Side-chain preferences of a nanobody against a DUF306 domain-containing protein

The starting design was a 119-residue nanobody (VHH) modelled against a DUF306 domain-containing protein from Micrococcales. It sat across several strands of the target and the adjoining loops, using all three CDRs and part of its framework. The structures and binding effects described here, however plausible, were computed and not measured.

Target sequence, possibly a single domain of the protein: MLETAQAALPLQITRAELGPDPILLLSGPGWAANFSCDWSLEGNGHRIDRNYSDGNILNDAAECTTQDLEFLIDQQIEAITSNAQMIDPIFQISGGIELRVHAETDIDPWVLGLPGITLVGIADKPQ

Starting nanobody: QWQLVESGGGLVQAGGSLRLSCTASGFTGRIHVRGWYRQTAGNEREWVAFIRPGGRANYADSVKGRFTISRDNAKNTVYLQMNSLKPEDTAVYYCATYVVEGGEQEIYWGQGTPVTVSS

Co-folded model of the target and the binder:
């Protein structure tokens, strides 16, 4: 899984949205992803945290809108830090931004659609 | 062929209850988050409740404590139980499904089921 994702890097971000839940939705030329699990974005003076623990944070994702994601536009995913199975990967985004996954027991916590293949995340403690 | 089929809408008095259903059929892509939006005339659609594949749910503040979303994976169906209905809940309710396939992401909408709450 990790090798396939790494081979697609860099992934330019041209669209970033918050759906309900909120789902983090990212896309660009030839790729799209959703994160329907707990996640966090941090870096470059921004912090958005979508989780239930400790999260009295200035930009909690439950309090945010799509406009709060504008700092991601025209950045790119440059690297991925994870094990080979991409359990709770960290997506390294340009501008010093990290997207962290916190897929506790969620089924299919995230999806990364690439040309010709769709990668489906694995939860840390699947049901 | 993709289909989202909604049912359960109708006319109800304030304080009453309705249960909406949304059944998905014909989907070949990865179906992730499913749930409900609603729309009143002249306004944008607003989200109401969504449920993750693993069953965790989240709600708009305006419906918390009154609405409950649930799922039956064997029937590929989500339900919205709407209790303590208010005239402000009058809207067309749309089932929504987020799908990512290959390099594309899409949201699919049902045709809508009208709910009218009379005072």
């Amino acid at each position: 899984m990790l090798e396939t994702a790494q081979a697609a890097l860099p992934l330019q971000i041209t669209r970033a949205e918050l759906g309900p839940d909120p789902i983090l939705l990212l896309s660009g030329p030839g790729w799209a992803a959703n994160f329907s699990c707990d996640w966090s974005l941090e870096g470059n003076g921004h912090r958005i945290d979508r989780n239930y623990s400790d999260g009295n944070i200035l930009n909690d994702a439950a309090e945010c809108t799509t406009q709060d994601l504008e700092f991601l536009i025209d950045q790119q995913i440059e690297a991925i830090t994870s094990n080979a199975q991409m359990i709770d990967p960290i997506f390294q985004i340009s501008g010093g931004i990290e997207l962290r996954v916190h897929a506790e027991t969620d089924i299919d916590p995230w999806v990364l659609g690439l040309p010709g293949i769709t990668l489906v995340g694995i939860a840390d403690k699947p049901q | 062929q993709w289909q989202l089929v909604e049912s359960g809408g109708g006319l109800v008095q304030a304080g009453g209850s309705l249960r909406l259903s949304c059944t998905a059929s014909g989907f070949t892509g990865r179906i992730h988050v499913r749930g409900w939006y609603r729309q009143t005339a002249g306004n944008e659609r607003e989200w109401v409740a969504f449920i993750r594949p693993g069953g965790r749910a989240n709600y708009a503040d305006s419906v918390k404590g009154r609405f409950t979303i649930s799922r039956d994976n064997a029937k590929n169906t989500v339900y919205l139980q709407m209790n303590s209905l208010k005239p402000e809940d009058t809207a067309v309710y749309y089932c929504a499904t987020y799908v990512v396939e290959g390099g594309e992401q899409e949201i699919y909408w049902g045709q809508g089921t009208p709910v009218t709450v009379s005072s």

Residues are numbered sequentially along each chain, without an antibody numbering scheme. In CDR1, R30 formed a salt bridge with target D108, H32 hydrogen-bonded to target S36, and V33 lay against target I23. CDR2 faced acidic residues, with R52 pairing with target D21 and D38, and R56 with target D38 and E104. Binder W47 and F50 rested on target P20. In CDR3, Y98 covered target P20, I23 and L25, V100 met target A32, N34 and V111, and Q105 leaned on target L25. Each step was compared with the parent, meaning the best design up to that point.

Step 1. When R52Y was introduced into CDR2 of the parent, predicted binding declined sharply. The arginine had lain against target D21, S36 and C37, formed salt bridges with D21 and D38, and hydrogen-bonded to the C37 backbone. The variant could not be placed reliably on the target, so its contacts were unknown. A rigid aromatic ring may have fitted poorly in this polar site. The edit was dropped.

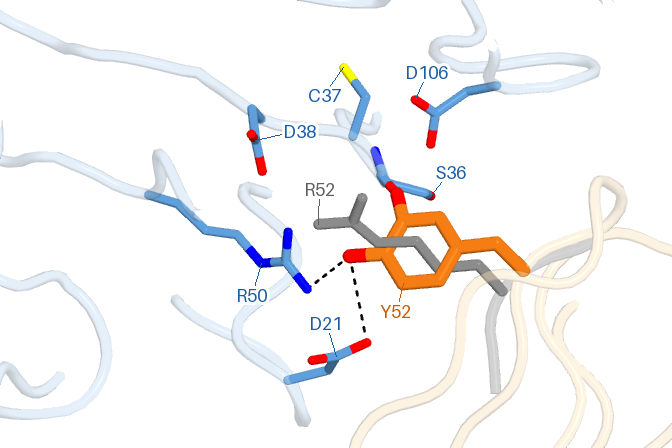
R52Y beside target D21, S36, C37 and D38, with the old side chain in gray, the new one in orange and target residues in blue. These views use one predicted model apiece and draw its polar contacts as dashes; the text goes by what most predictions agree on, which may be fewer bonds.

Step 2. The binder bearing R56S in CDR2 was predicted to engage the target about as tightly as the parent did. Serine gave up the salt bridges to target D38 and E104 and only grazed target Y52, while binder R52 gained contact with target R50. The lost bridges apparently contributed little on balance, as is common for charge pairs open to water. The parent was retained.

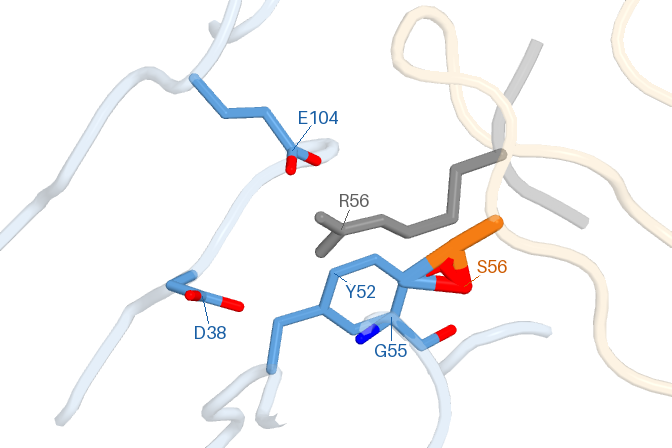
R56S with target D38, Y52, G55 and E104.

Step 3. No effect on affinity was expected from F50Y in CDR2. The ring stayed on target P20 and, with its added hydroxyl, also reached target D21. Binder P53 gained contact with target S36, but other interactions lapsed, including the hydrogen bond from binder N58 to the backbone of target D21. Gains and losses may have cancelled, and F50 was kept.

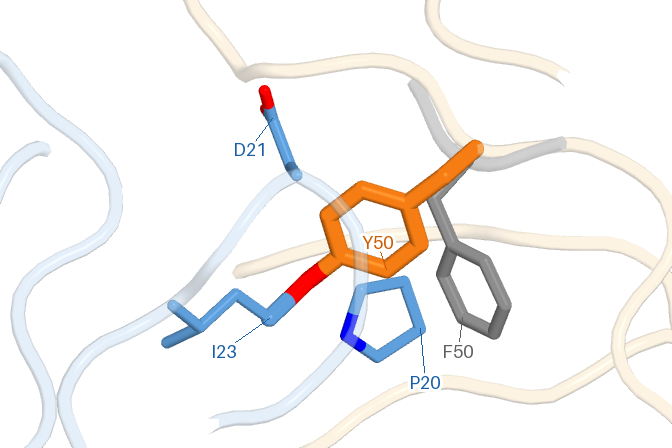
F50Y with target P20, D21 and I23.

Step 4. Per the model, R52T probably left recognition of the target intact. Threonine only brushed target D21 and S36, forfeiting the arginine's salt bridges and hydrogen bond, and binder Y98 lost contact with target P20. The edit also removed a positive charge from beside target R50, which may have offset those losses. Set against step 1, this suggested that tyrosine had suffered from its bulk or shape more than from the absence of arginine. The edit was not carried forward.

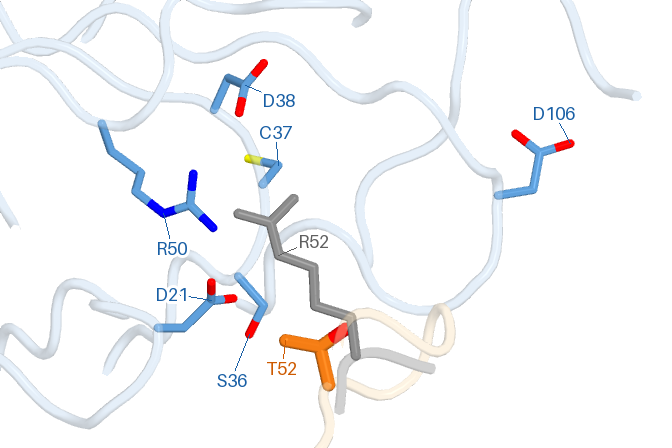
R52T with target D21, S36, D38 and R50.

Step 5. For E104R in the binder's CDR3, the computed consequence was that binding held. Glutamate and arginine alike made only glancing contact with target A32, and elsewhere binder R56 came away from target Y52. The tolerance of a charge reversal suggested that this side chain lay at the margin of the interface. The parent was unchanged.

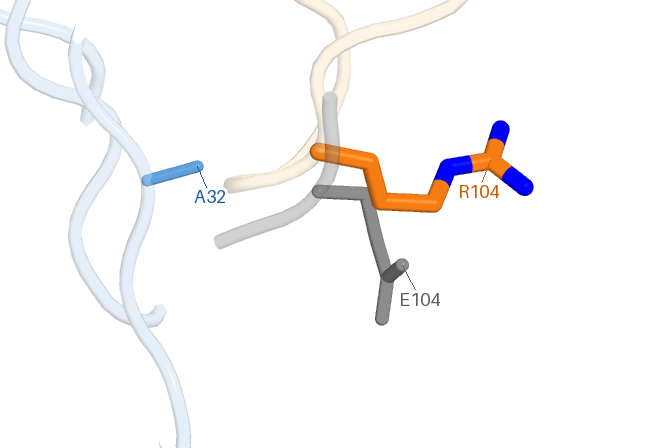
Binder E104R with target A32.

Step 6. When Q105N was introduced into CDR3, predicted binding improved. Asparagine kept the glutamine's contact with target L25 and added hydrogen bonds to the backbone of target L26 and A33, both in strands. Binder H32 also gained a hydrogen bond to target D108. Shortening the side chain by one methylene probably placed its amide where it could pair with the target's main chain. This variant became the parent.

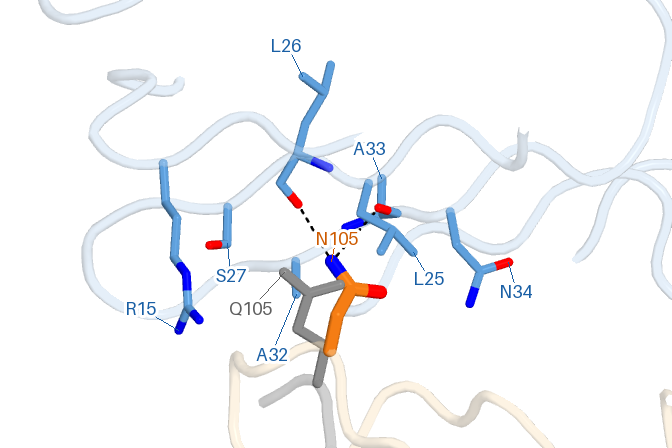
Q105N with target L25, L26 and A33.

Step 7. The binder bearing P53G in CDR2 engaged the target, in the model, about as tightly as the parent did. Proline had rested on target S36 and I107, whereas glycine merely skimmed target T105 and I107. A salt bridge appeared between binder E104 and target R15. Either the proline ring mattered little or the new bridge made up for it. P53 was retained.

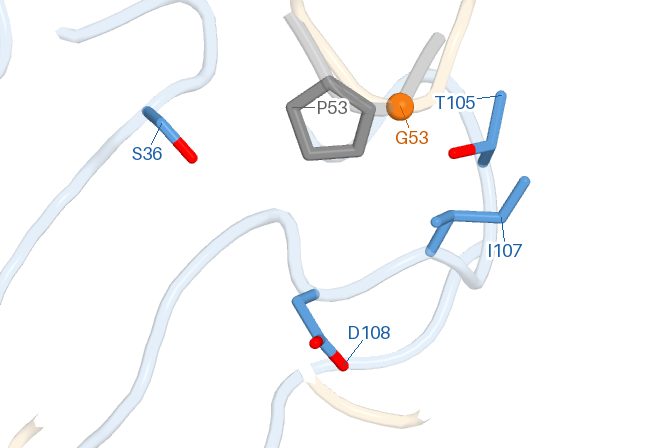
P53G with target S36, T105 and I107.

Step 8. The predicted effect of G103V on affinity was beneficial. With no side chain, this CDR3 glycine had made only faint contact around target G30 and W31. Valine settled against target G30, W31, L114 and P115, and binder V100 regained contact with target N34. The gain most likely came from covering this largely nonpolar patch with a compact hydrophobic group. The edit was carried forward alongside Q105N.

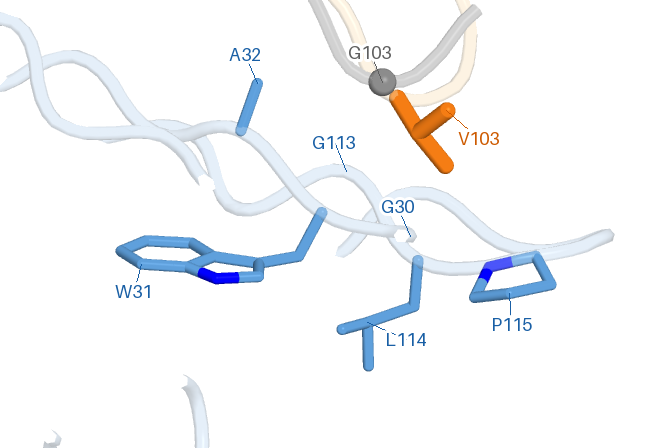
G103V with target G30, W31, L114 and P115.

Step 9. According to the model, E104K in the binder probably left recognition intact. Lysine, like the glutamate it replaced, scarcely reached target A32, and binder N58 lost contact with target D21. As in step 5, the charge at this position seemed unimportant, even though the residues on either side engaged the target closely. The edit was not kept.

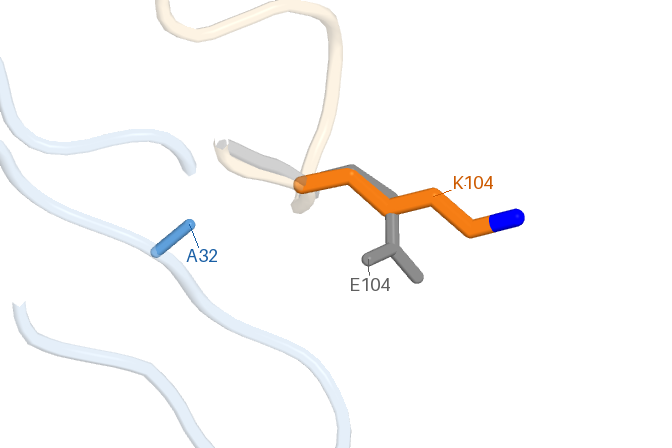
Binder E104K with target A32.

Step 10. For N105M, the computed consequence was that binding worsened greatly. Methionine still lay on target L25 but, lacking an amide, lost the hydrogen bonds to the backbone of target L26 and A33. Binder V33 regained target I23, while binder H32, W47 and N58 lost interactions with target D108, P20 and D21, respectively. Nonpolar contact at position 105 appeared to be a poor substitute for backbone pairing. N105 stayed.

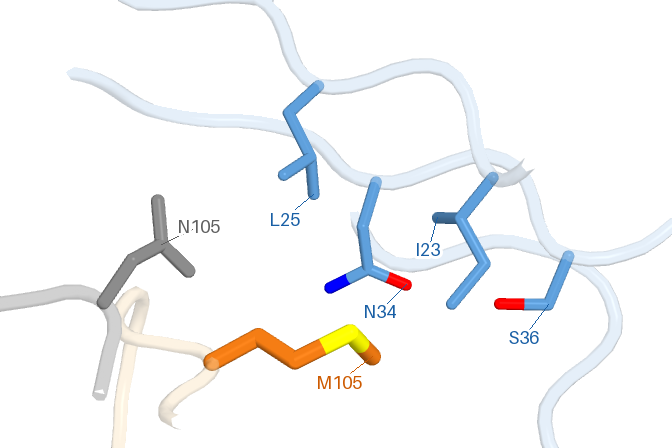
N105M with target I23, L25, N34 and S36, the old binder laid onto the new pose.

Step 11. When R52K was introduced into the parent, predicted binding declined. In this parent the arginine formed salt bridges with target D21, D38 and E104. Lysine still touched target D21 but bridged only to D38, lost contact with C37, and sat near the like charge of target R50. It may have paid the cost of a positive charge without the broad hydrogen bonding of arginine's guanidinium group, a cost that neutral threonine had avoided in an earlier parent. The edit was rejected.

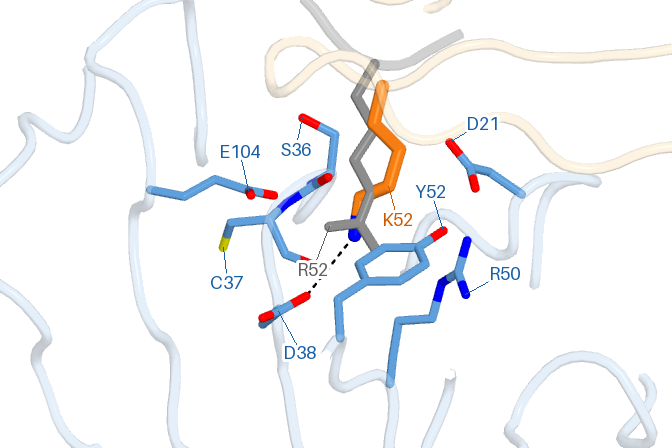
R52K with target D21, C37, D38, R50 and E104.

Step 12. The binder bearing Y98R in CDR3 was predicted to engage the target far less tightly than the parent did. Tyrosine had covered the hydrophobic surface formed by target P20, I23 and L25. No dependable pose emerged for the variant, so the cause could only be inferred: a flexible, charged side chain would be costly to bury where the aromatic ring had lain. Y98 was retained.

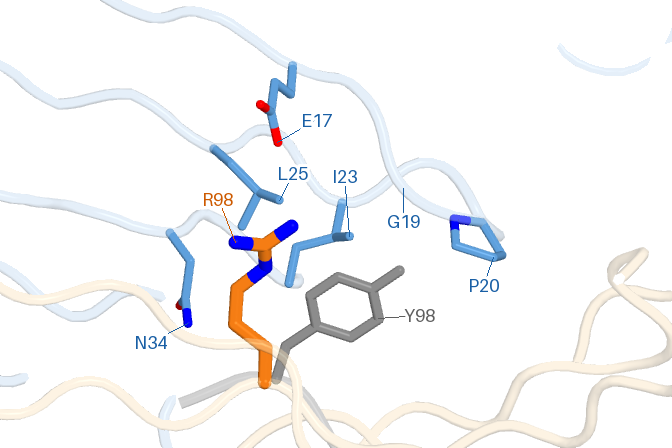
Y98R with target P20, I23 and L25, the variant laid onto the earlier design's pose.

Step 13. The expected effect of V33P on affinity was favorable. In the parent, this CDR1 valine no longer touched the target consistently. Proline fitted against target I23 and S36, and binder F50 also closed on I23. Meanwhile binder R30 lost its salt bridge to target D108 and its contact with target V120, and binder H32 lost its hydrogen bond to D108. Closer packing around I23, perhaps helped by a stiffer backbone, seemed to outweigh these losses. The edit joined Q105N and G103V in the parent.

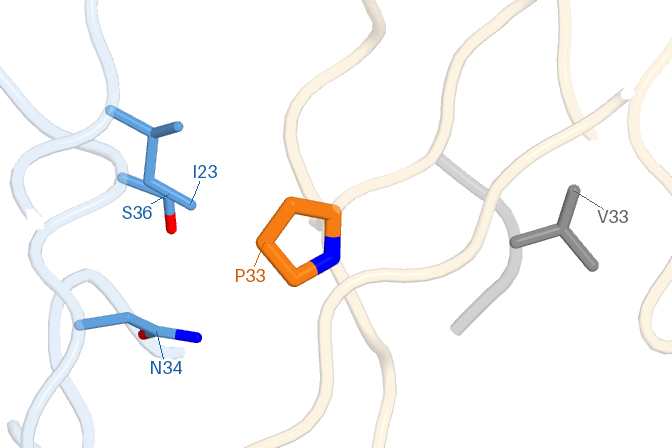
V33P with target I23, N34 and S36, the old binder laid onto the new pose.

Step 14. Per the model, I31L in CDR1 probably left recognition unchanged. Both isomers made only marginal contact with target I107 and D108, so the different branching presumably had little to act on. Binder R52 no longer sat close to target R50, with no evident benefit. I31 was kept.

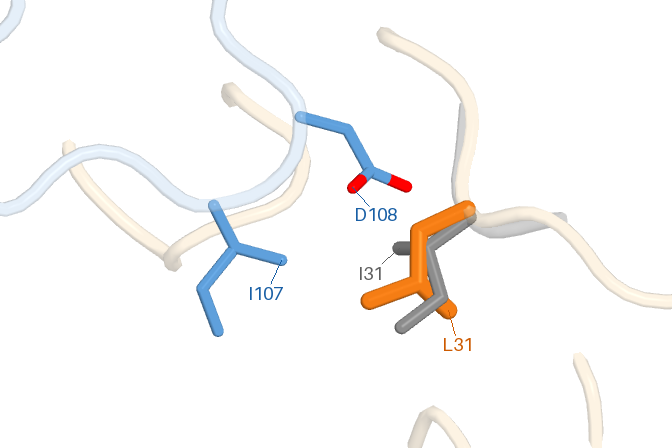
I31L with target I107 and D108.

Step 15. For N105L, the modelled consequence was that binding worsened. Leucine lay against target R15, L25 and S27, and its own backbone hydrogen-bonded to R15, but the bonds to the backbone of target L26 and A33 disappeared. Binder R30 recovered target D108 and V120, and binder P53 met target S36, yet these additions did not compensate. Together with the glutamine and methionine variants, this pointed to a preference for a short, well-placed amide. The edit was dropped.

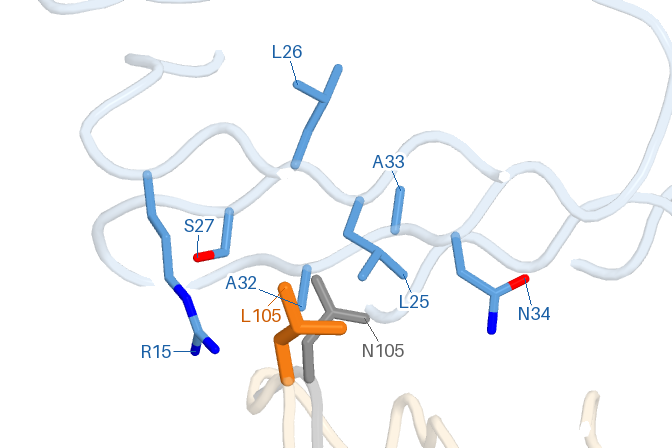
N105L with target R15, L25, L26, S27 and A33.

Step 16. When N58L was introduced into CDR2, predicted binding declined. Asparagine had only brushed target D21 and I57, whereas leucine pressed on D21 and the nanobody shifted on the target. Binder H32 gained contact with target I107 and D108, and binder R52 with target Y52. However, binder P33 came off target I23 and S36, and binder F50 off I23. A larger, nonpolar group beside the acidic loop may have displaced the packing gained in step 13. The parent was retained.

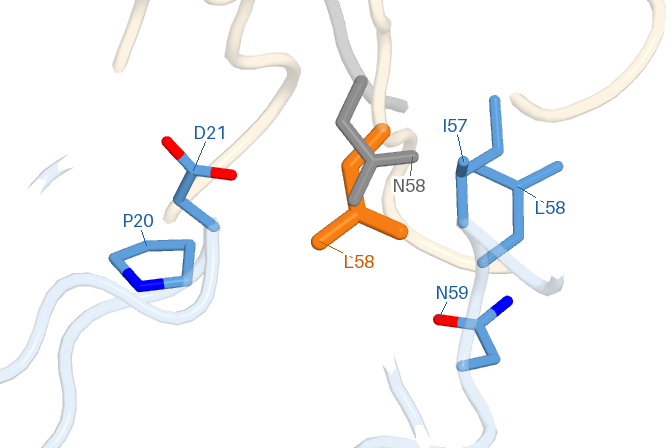
N58L with target P20, D21 and I57.

The best design in the series was that of step 13, which carried V33P, G103V and Q105N. It ranked far above the starting design in predicted binding, and its interface was modelled with confidence.

Final nanobody: QWQLVESGGGLVQAGGSLRLSCTASGFTGRIHPRGWYRQTAGNEREWVAFIRPGGRANYADSVKGRFTISRDNAKNTVYLQMNSLKPEDTAVYYCATYVVEGVENEIYWGQGTPVTVSS

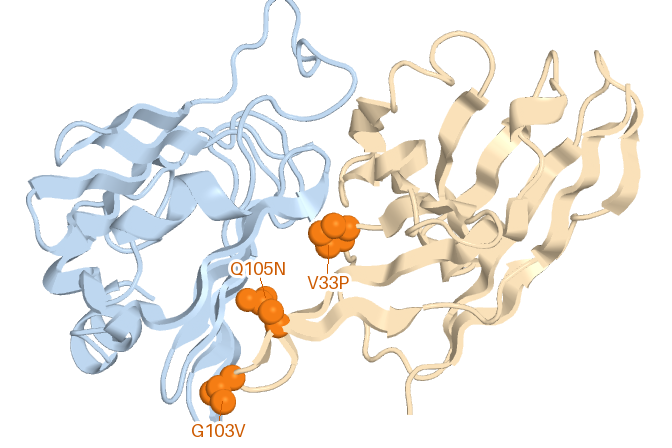
The whole final complex, with the target in pale blue, the binder in pale orange and the side chains that differ from the start as orange spheres.

Against this target, the predictions favored close nonpolar packing combined with hydrogen bonds to the strand backbone. In CDR3, that meant asparagine at 105 to pair with target L26 and A33, a compact hydrophobic residue such as valine at 103 against target W31, L114 and P115, and tyrosine at 98 beside target I23. In CDR1, proline was preferred to valine at 33, where it joined binder F50 on target I23. Binder W47 and V100 also lay in the interface but were never varied. At binder position 52, arginine suited the acidic loops, although threonine did about as well in the starting design.

The predictions disfavored longer or nonpolar side chains at binder position 105, arginine at 98, tyrosine or lysine at 52, and leucine at 58. They were indifferent to the edits tried at 31, 50, 53, 56 and 104, and generally gave peripheral salt bridges less weight than backbone pairing and hydrophobic fit.